# Antibody Fv variants against PqqD

The target was coenzyme PQQ synthesis protein D (PqqD) from Acidobacteriaceae. Its modelled binding site centred on a loop and the helices on either side.

Target sequence: MLTGNTTVQRVSHTIDAEFQDSLIMLDPVRGKYLALNAVGRRIWQLLEEPTTVDRLSATLLMEFDVPPTTCLDETRQLLERLSALELLQIDSHG

Starting Fv: VH: QVQLKESGPGLVAPSQSLSITCTVSGFSLSSRTMNWVRQPPEKGLEWLGMINKFGFTVYNSALKSRLSITKDNSKSQVFLKMNSLQTDDTARYYCAMNKDKGIIAYWGQGTLVTVSA VL: NIMMTQSPSSLAVSAGEKVTMSCKSSQSLSLDFTKKNYLAWYQQKPGQSPKLLIYWASTRASGVPDRFTGSGSGTDFTLTINSVQTEDLAVYYCHQGLDDYTFGGGTKLEIK

Structure prediction before any mutation:
């Protein structure tokens, strides 16, 4: 479970390709693909450097101009999905 | 100068689909969020949904199964489609642009859609 | 959905009087880490489209006279017009911008 003060960062081993407004990621370690929509692509970009869930969420709220609850729910769901796929580094010192 | 103009069918039979076009000028759809809001005669406002600058859509959850919002940045047009119309869908339909940060600021004049047998 | 309840539904005042109207939400409209209340006020004059007056509970939109003041936080919000002008005849709607956007039912202001 991710909290607002949890530090997260994406892994660096995926091979990424843009397709229309989507991002397609290959995990060569597991031999699997993941497709992200425009919001997910931006989240993936922001995860290049370590950040907290709260800081990531604040940035996305400023950029995406959607209802805040929608933005926060999309972000949480994607982070949980990336964590389950072992594509996310998590530092839970809190 | 920001301008928004809705164009719709006026009269639609029940069970049919509604299609409305919002034509904009004075800004780029690739930089702004657009909303659809309706107002039944003599009643209040109901938000239908939005499309942000990236093409991401959010819909009123009560109406989501009947709604589709799309846009064409090159034509400066935003489109609303609503399926399975009933008489209580009679309303003035507005397109509206966010100023920024989730704030609906600029409204078109609206177009009246009447759903009648 | 977050329900927005406005009161009174209508009121009539003389020009120059102070008017206060209420908007209550069924849940808090604040987010701690943004420090914002996602509440806006709109004015709709007869035959016109809505016009933004106030956003983030208390920030006046550009070009809005300073007689319009928004206040409140959490679930309870107030729009105040300190000295009503004849052109302020309108219905006033509150709006929550936190989730699945909803508007209040409106407060109709009449000038005697």
């Amino acid at each position: 479970m991710l909290t607002g003060n949890t530090t997260v960062q994406r892994v660096s081993h995926t091979i990424d390709a843009e397709f229309q407004d989507s991002l397609i990621m290959l995990d060569p370690v597991r031999g699997k693909y993941l497709a992200l929509n425009a919001v997910g692509r931006r989240i993936w970009q922001l995860l290049e450097e370590p950040t907290t869930v709260d800081r990531l969420s604040a940035t996305l709220l400023m950029e995406f101009d959607v209802p805040p609850t929608t933005c926060l729910d999309e972000t949480r769901q994607l982070l949980e999905r990336l964590s389950a796929l072992e594509l996310l580094q998590i530092d839970s010192h809190g | 100068q920001v301008q928004l103009k809705e164009s719709g069918p006026g009269l639609v039979a029940p069970s049919q689909s509604l299609s409305i076009t919002c034509t904009v000028s004075g800004f780029s759809l690739s930089s702004r969020t657009m909303n659809w809001v309706r107002q039944p005669p003599e009643k209040g406002l109901e938000w239908l949904g939005m499309i942000n600058k990236f093409g991401f859509t959010v819909y009123n959850s009560a109406l989501k199964s009947r709604l589709s919002i799309t846009k064409d940045n090159s034509k400066s047009q935003v489109f609303l489609k609503m399926n399975s119309l009933q008489t209580d869908d009679t309303a003035r339909y507005y397109c509206a642009m966010n100023k920024d940060k989730g704030i609906i600021a600029y409204w078109g004049q609206g177009t009246l859609v009447t759903v009648s047998a | 959905n977050i329900m927005m309840t406005q009161s009174p539904s209508s009121l009539a005042v003389s020009a120059g009087e102070k008017v206060t109207m209420s908007c209550k939400s069924s849940q808090s409209l604040s987010l701690d880490f943004t420090k914002k209340n996602y509440l806006a006020w709109y004015q709709q004059k007869p035959g016109q489209s809505p016009k933004l007056l106030i956003y983030w509970a208390s920030t006046r939109a550009s070009g809005v006279p300073d007689r319009f003041t928004g206040s409140g936080s959490g679930t309870d919000f107030t729009l105040t017009i300190n000295s009503v002008q004849t052109e302020d005849l309108a219905v006033y709607y509150c709006h929550q911008g936190l989730d699945d956007y909803t508007f209040g039912g409106g407060t109709k202001l009449e000038i005697k």

Heavy-chain (HC) and light-chain (LC) residues were numbered sequentially along each chain. All structures and binding changes came from computational prediction, with no laboratory measurement.

In the starting model, HC T33, N98 and the G102 backbone hydrogen-bonded to target D65, while CDR-H2 covered target F64, V66 and P67. The LC lay against target P67, P68, T69 and the neighbouring helices. Each variant was compared with its parent sequence, the best design up to that point.

## HC T33M, HC K101R and LC D99Q

Combining HC T33M, HC K101R and LC D99Q sharply reduced predicted binding. No reliable complex was obtained. Methionine cannot reproduce the hydroxyl hydrogen bond from HC T33 to target D65, a plausible cause, although the replacements were not separated.

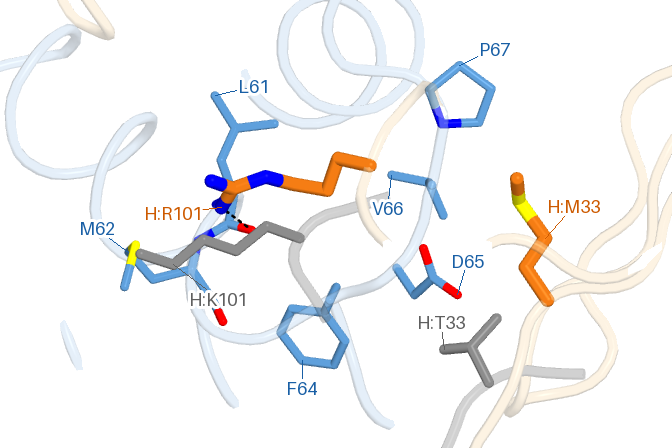
HC K101R and T33M near target M62, F64 and D65, with old side chains in gray, new ones in orange and target residues in blue. Dashes in these pictures mark polar contacts in a single prediction; the text follows the consensus of the predictions, so the two can differ.

## HC F54L

HC F54L left predicted binding essentially unchanged and was not retained. Leucine packed against target F64 as phenylalanine had, although HC F56 lost contact with target V39. This CDR-H2 position apparently did not require an aromatic ring.

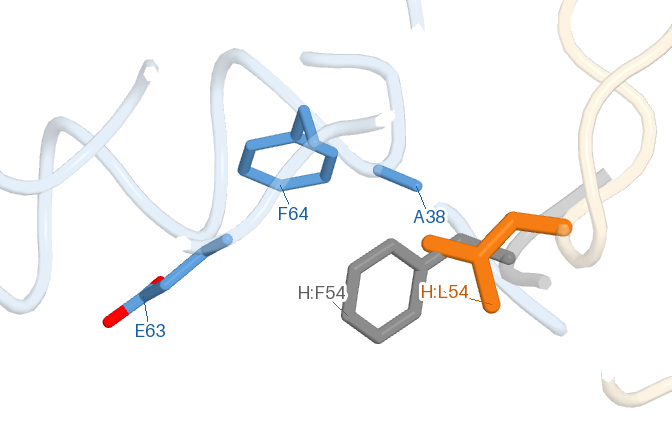
HC F54L beside target A38, E63 and F64.

## LC F33L

LC F33L improved predicted binding and became the parent sequence. In CDR-L1, phenylalanine had contacted target S57, A58, L61 and L72; leucine exchanged L72 for D54. HC K101 also settled against target D65, while HC F56 left target E74. A smaller hydrophobic side chain may have fitted this helical surface more comfortably.

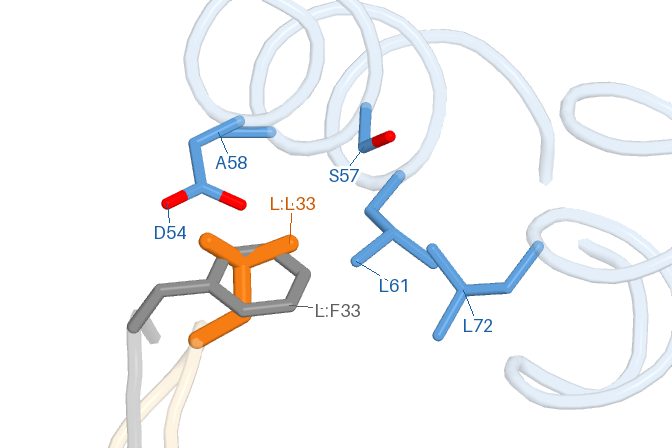
LC F33L with target D54, S57, A58, L61 and L72.

## LC T34I, G97R and L98Q

The variant carrying LC T34I, G97R and L98Q ranked far lower, and its placement on the target was uncertain. LC L98 had packed against target P68 and formed backbone hydrogen bonds with target T69. A polar glutamine there, or a bulky arginine replacing the adjacent glycine, could have disturbed this part of CDR-L3. LC T34 had only grazed target L61.

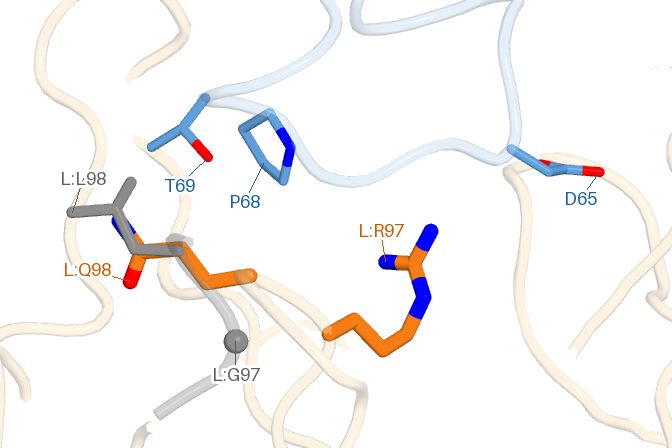
LC L98Q and G97R near target D65, P68 and T69.

## HC D100Y

HC D100Y was predicted to weaken binding and was dropped. Both aspartate and tyrosine made only marginal contact with target D65, so the contacts did not explain the loss.

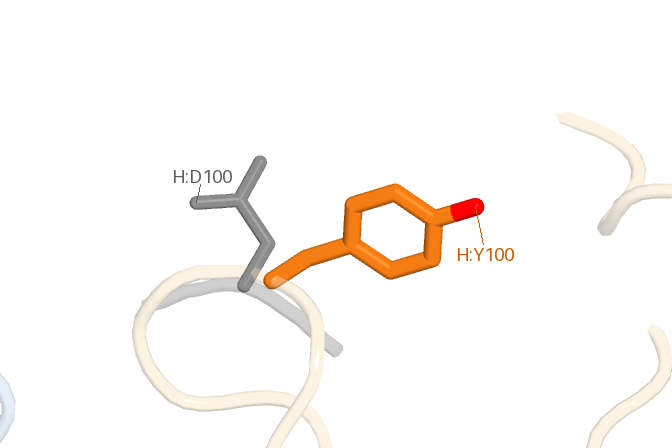
HC D100Y, with no target residue close enough to be drawn.

## HC F56M, LC D99F and LC Y101M

Predicted binding was reduced by HC F56M with LC D99F and Y101M. HC M56 kept target V39 but traded V66 for F64, and LC F99 remained against target T69. LC M101 lost the packing that tyrosine had made on target P67. Elsewhere, LC L98 gained packing on target T69 and LC L33 left target L61. Aromatic rings pack well against proline, so losing the tyrosine may have contributed.

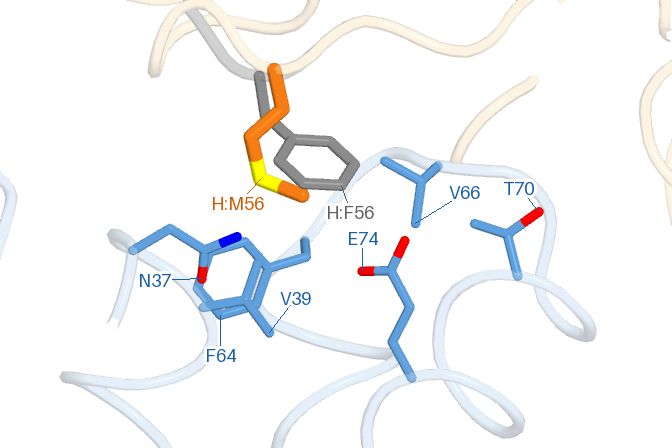
HC F56M among target V39, F64, V66, T70 and E74.

## LC D32S

With LC D32S, predicted binding was about the same, and the parent sequence was kept. Neither residue at this CDR-L1 position contacted the target consistently.

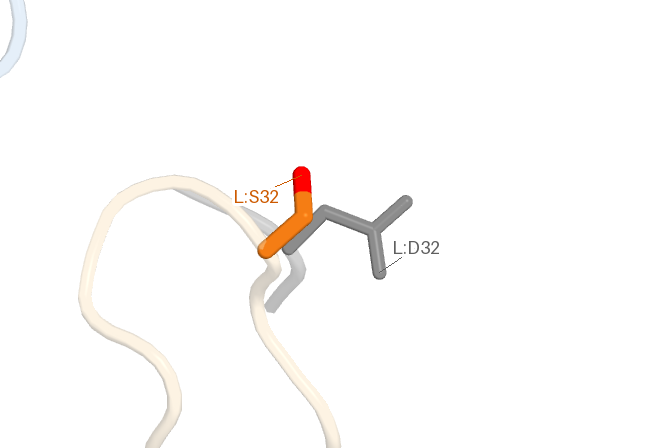
LC D32S, with no target residue within drawing range.

## HC K101L, LC D32S and LC D99S

Together, HC K101L, LC D32S and LC D99S were predicted to strengthen binding, and all were carried forward. HC L101 kept nonpolar packing on target M62, giving up lysine's hydrogen bond to the M62 backbone and its contact with target D65. LC S99 added a hydrogen bond to target T69, which LC L98 now also packed against. HC N52 regained a hydrogen bond to the target F64 backbone.

Because LC D32S alone had been neutral, the gain probably came from one or both of the other replacements.

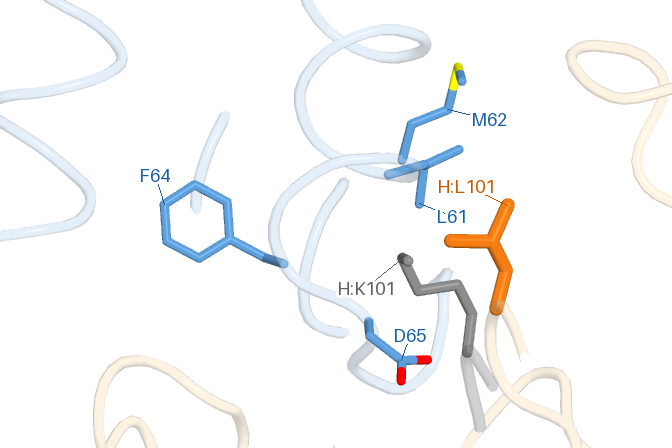
HC K101L beside target L61, M62, F64 and D65.

## HC M50Y

HC M50Y ranked far below the parent sequence. Tyrosine still packed on target V66 and P67, but surrounding contacts shifted. HC N52 lost target F64 and V66, and the hydrogen bonding between HC T33 and target D65 was rearranged. New contacts from HC K53 to the target E63 backbone and from HC F54 to target A38 did not compensate. The rigid ring may have been too bulky for a space that suited flexible methionine.

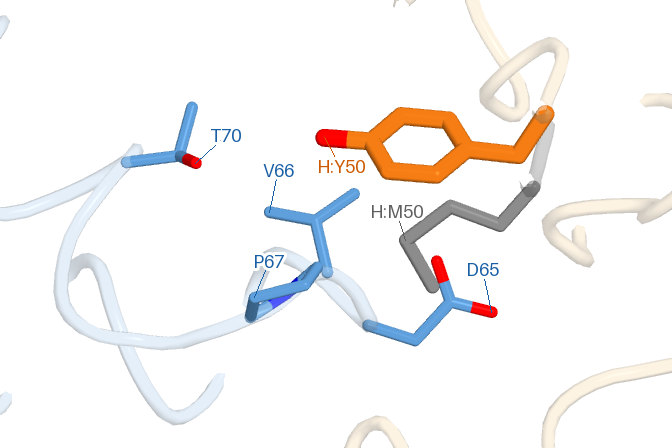
HC M50Y with target D65, V66, P67 and T70.

## HC D100L

Predicted binding was largely unchanged by HC D100L, which was not adopted. Leucine, like aspartate, only brushed target D65. Removing the negative charge near that acidic residue brought no evident benefit.

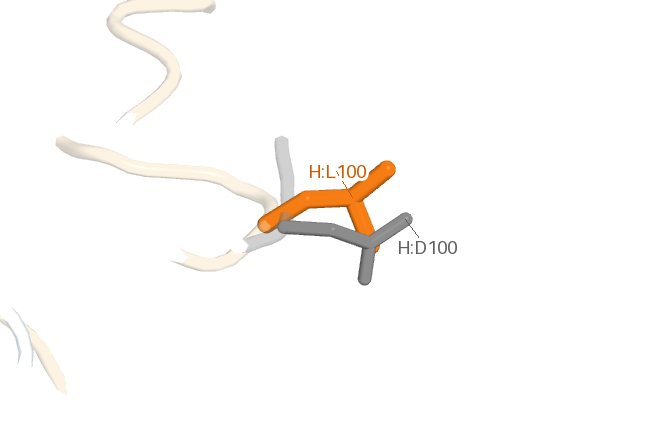
HC D100L, with no target residue near enough to show.

## HC F54D, HC D100T and LC L33Q

The combination of HC F54D, HC D100T and LC L33Q reduced predicted binding. HC D54 no longer packed on target F64, HC T100 remained peripheral, and LC Q33 moved from target D54, S57 and A58 to L61 and L72.

The HC G102 hydrogen bond to target D65 disappeared, as did LC L31 and Y38 packing on target L72 and P68, respectively. HC W47 and L101 gained contacts, notably with the target prolines. Placing polar groups at hydrophobic contact positions was a likely, though unisolated, cause of the decline.

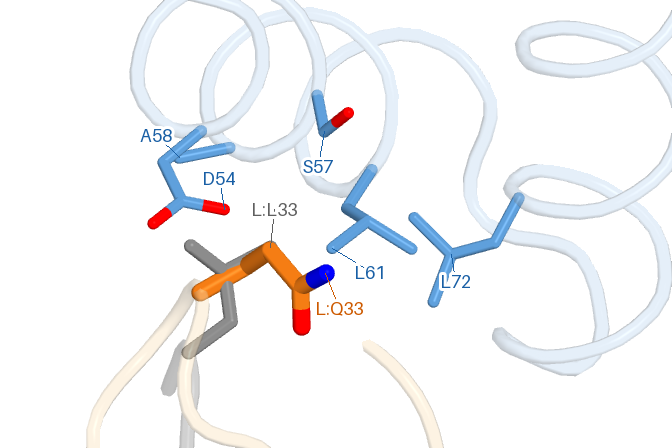
LC L33Q with target D54, S57, A58, L61 and L72.

## LC L33S

LC L33S ranked lower and was discarded. Serine lost leucine's packing on target D54, S57 and A58 and only skimmed L61. The bond from HC N52 to the target F64 backbone also disappeared. Alongside the phenylalanine and glutamine results, this suggested a preference for a medium-sized hydrophobic residue.

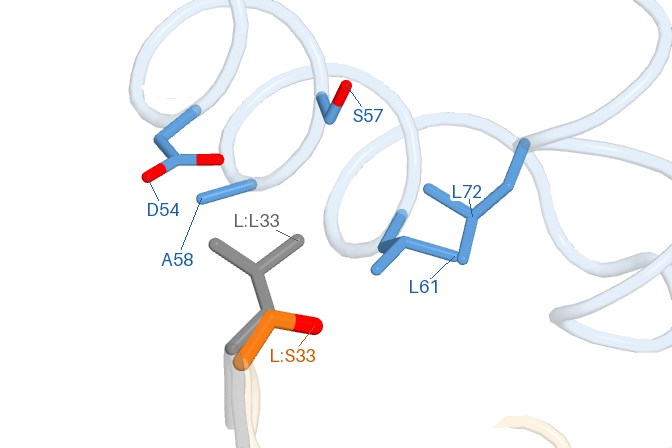
LC L33S facing target D54, S57, A58, L61 and L72.

## HC N52E, LC Y38A and LC S99T

Introducing HC N52E, LC Y38A and LC S99T was predicted to weaken binding greatly. The complex could not be modelled with confidence. Glutamate lacks the side-chain donor with which HC N52 could bond to the target F64 backbone, and it added negative charge near target D65. Alanine removed the ring that had covered target P68, while threonine kept a hydroxyl at the position facing target T69. Individual effects remained unresolved.

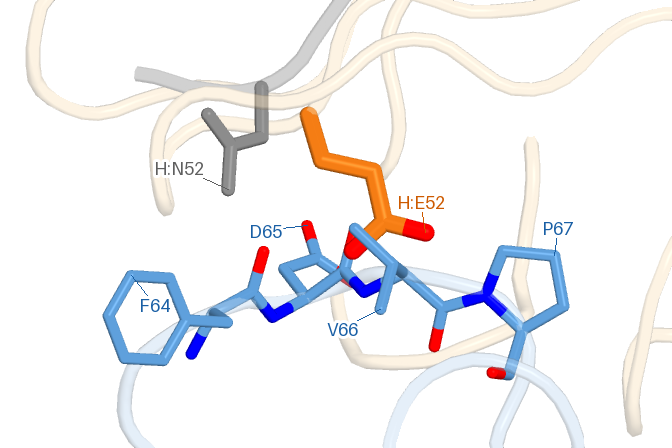
HC N52E, overlaid on the parent's pose, near target F64, D65, V66 and P67.

## HC D100N, LC L31I and LC T34N

HC D100N with LC L31I and T34N ranked about level with the parent sequence, which was retained. HC N100 had no stable target contact, and LC N34 grazed target L61 as threonine had. LC I31 made only light contact with target L72, where leucine had packed. These edge positions appeared to tolerate modest changes.

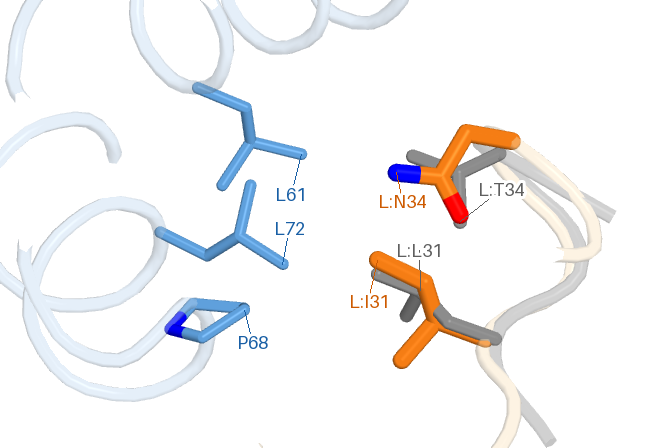
LC L31I and T34N near target L61, P68 and L72.

## LC G97S

LC G97S improved predicted binding and was kept. Like glycine, serine lay only loosely against target P67 and P68. Elsewhere, HC F54 gained packing on target A38 and LC T34 on target L61. HC T33 lost its bond to the target D65 backbone, and HC N52 lost target F64 and V66. Serine may have restrained CDR-L3 without arginine's bulk, but its own contacts did not account for the gain.

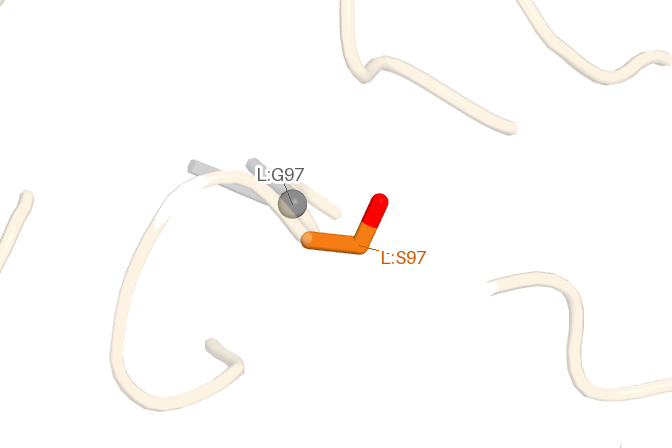
LC G97S, with no target residue close enough to appear.

## The resulting design

The best design carried HC K101L and LC D32S, F33L, G97S and D99S. It ranked far higher than the starting Fv, and its predicted interface was moderately confident.

Final Fv: VH: QVQLKESGPGLVAPSQSLSITCTVSGFSLSSRTMNWVRQPPEKGLEWLGMINKFGFTVYNSALKSRLSITKDNSKSQVFLKMNSLQTDDTARYYCAMNKDLGIIAYWGQGTLVTVSA VL: NIMMTQSPSSLAVSAGEKVTMSCKSSQSLSLSLTKKNYLAWYQQKPGQSPKLLIYWASTRASGVPDRFTGSGSGTDFTLTINSVQTEDLAVYYCHQSLSDYTFGGGTKLEIK

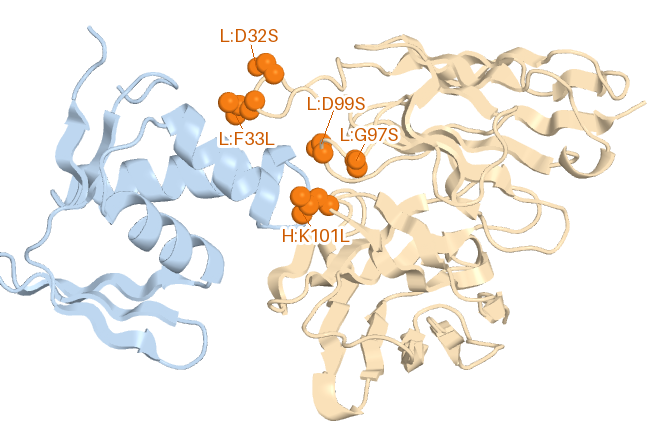
The final complex, with the target in pale blue, the binder in pale orange and side chains differing from the start as orange spheres.

## What the predictions favored

The predictions favored hydrogen-bond donors around target D65, supplied by HC T33, N98 and the G102 backbone, with hydrophobic packing along the rest of the loop. Methionine at HC 50, flanked by HC F56 and V58, covered target V66 and P67, and either phenylalanine or leucine at HC 54 served target F64. LC Y101, Y38 and L98 covered the target prolines, while the LC L98 backbone bonded to target T69.

On the target helix spanning D54 to M62, leucine was preferred at LC 33, and a small serine was favored at LC 97 beside the prolines. Leucine at HC 101 against target M62 and serine at LC 99 against target T69 were supported only in combination.

The predictions argued against tyrosine at HC 50 or 100 and serine at LC 33. Combined variants also cautioned against removing the rings on the target prolines, placing acidic residues at HC 52 or 54, or crowding LC 97.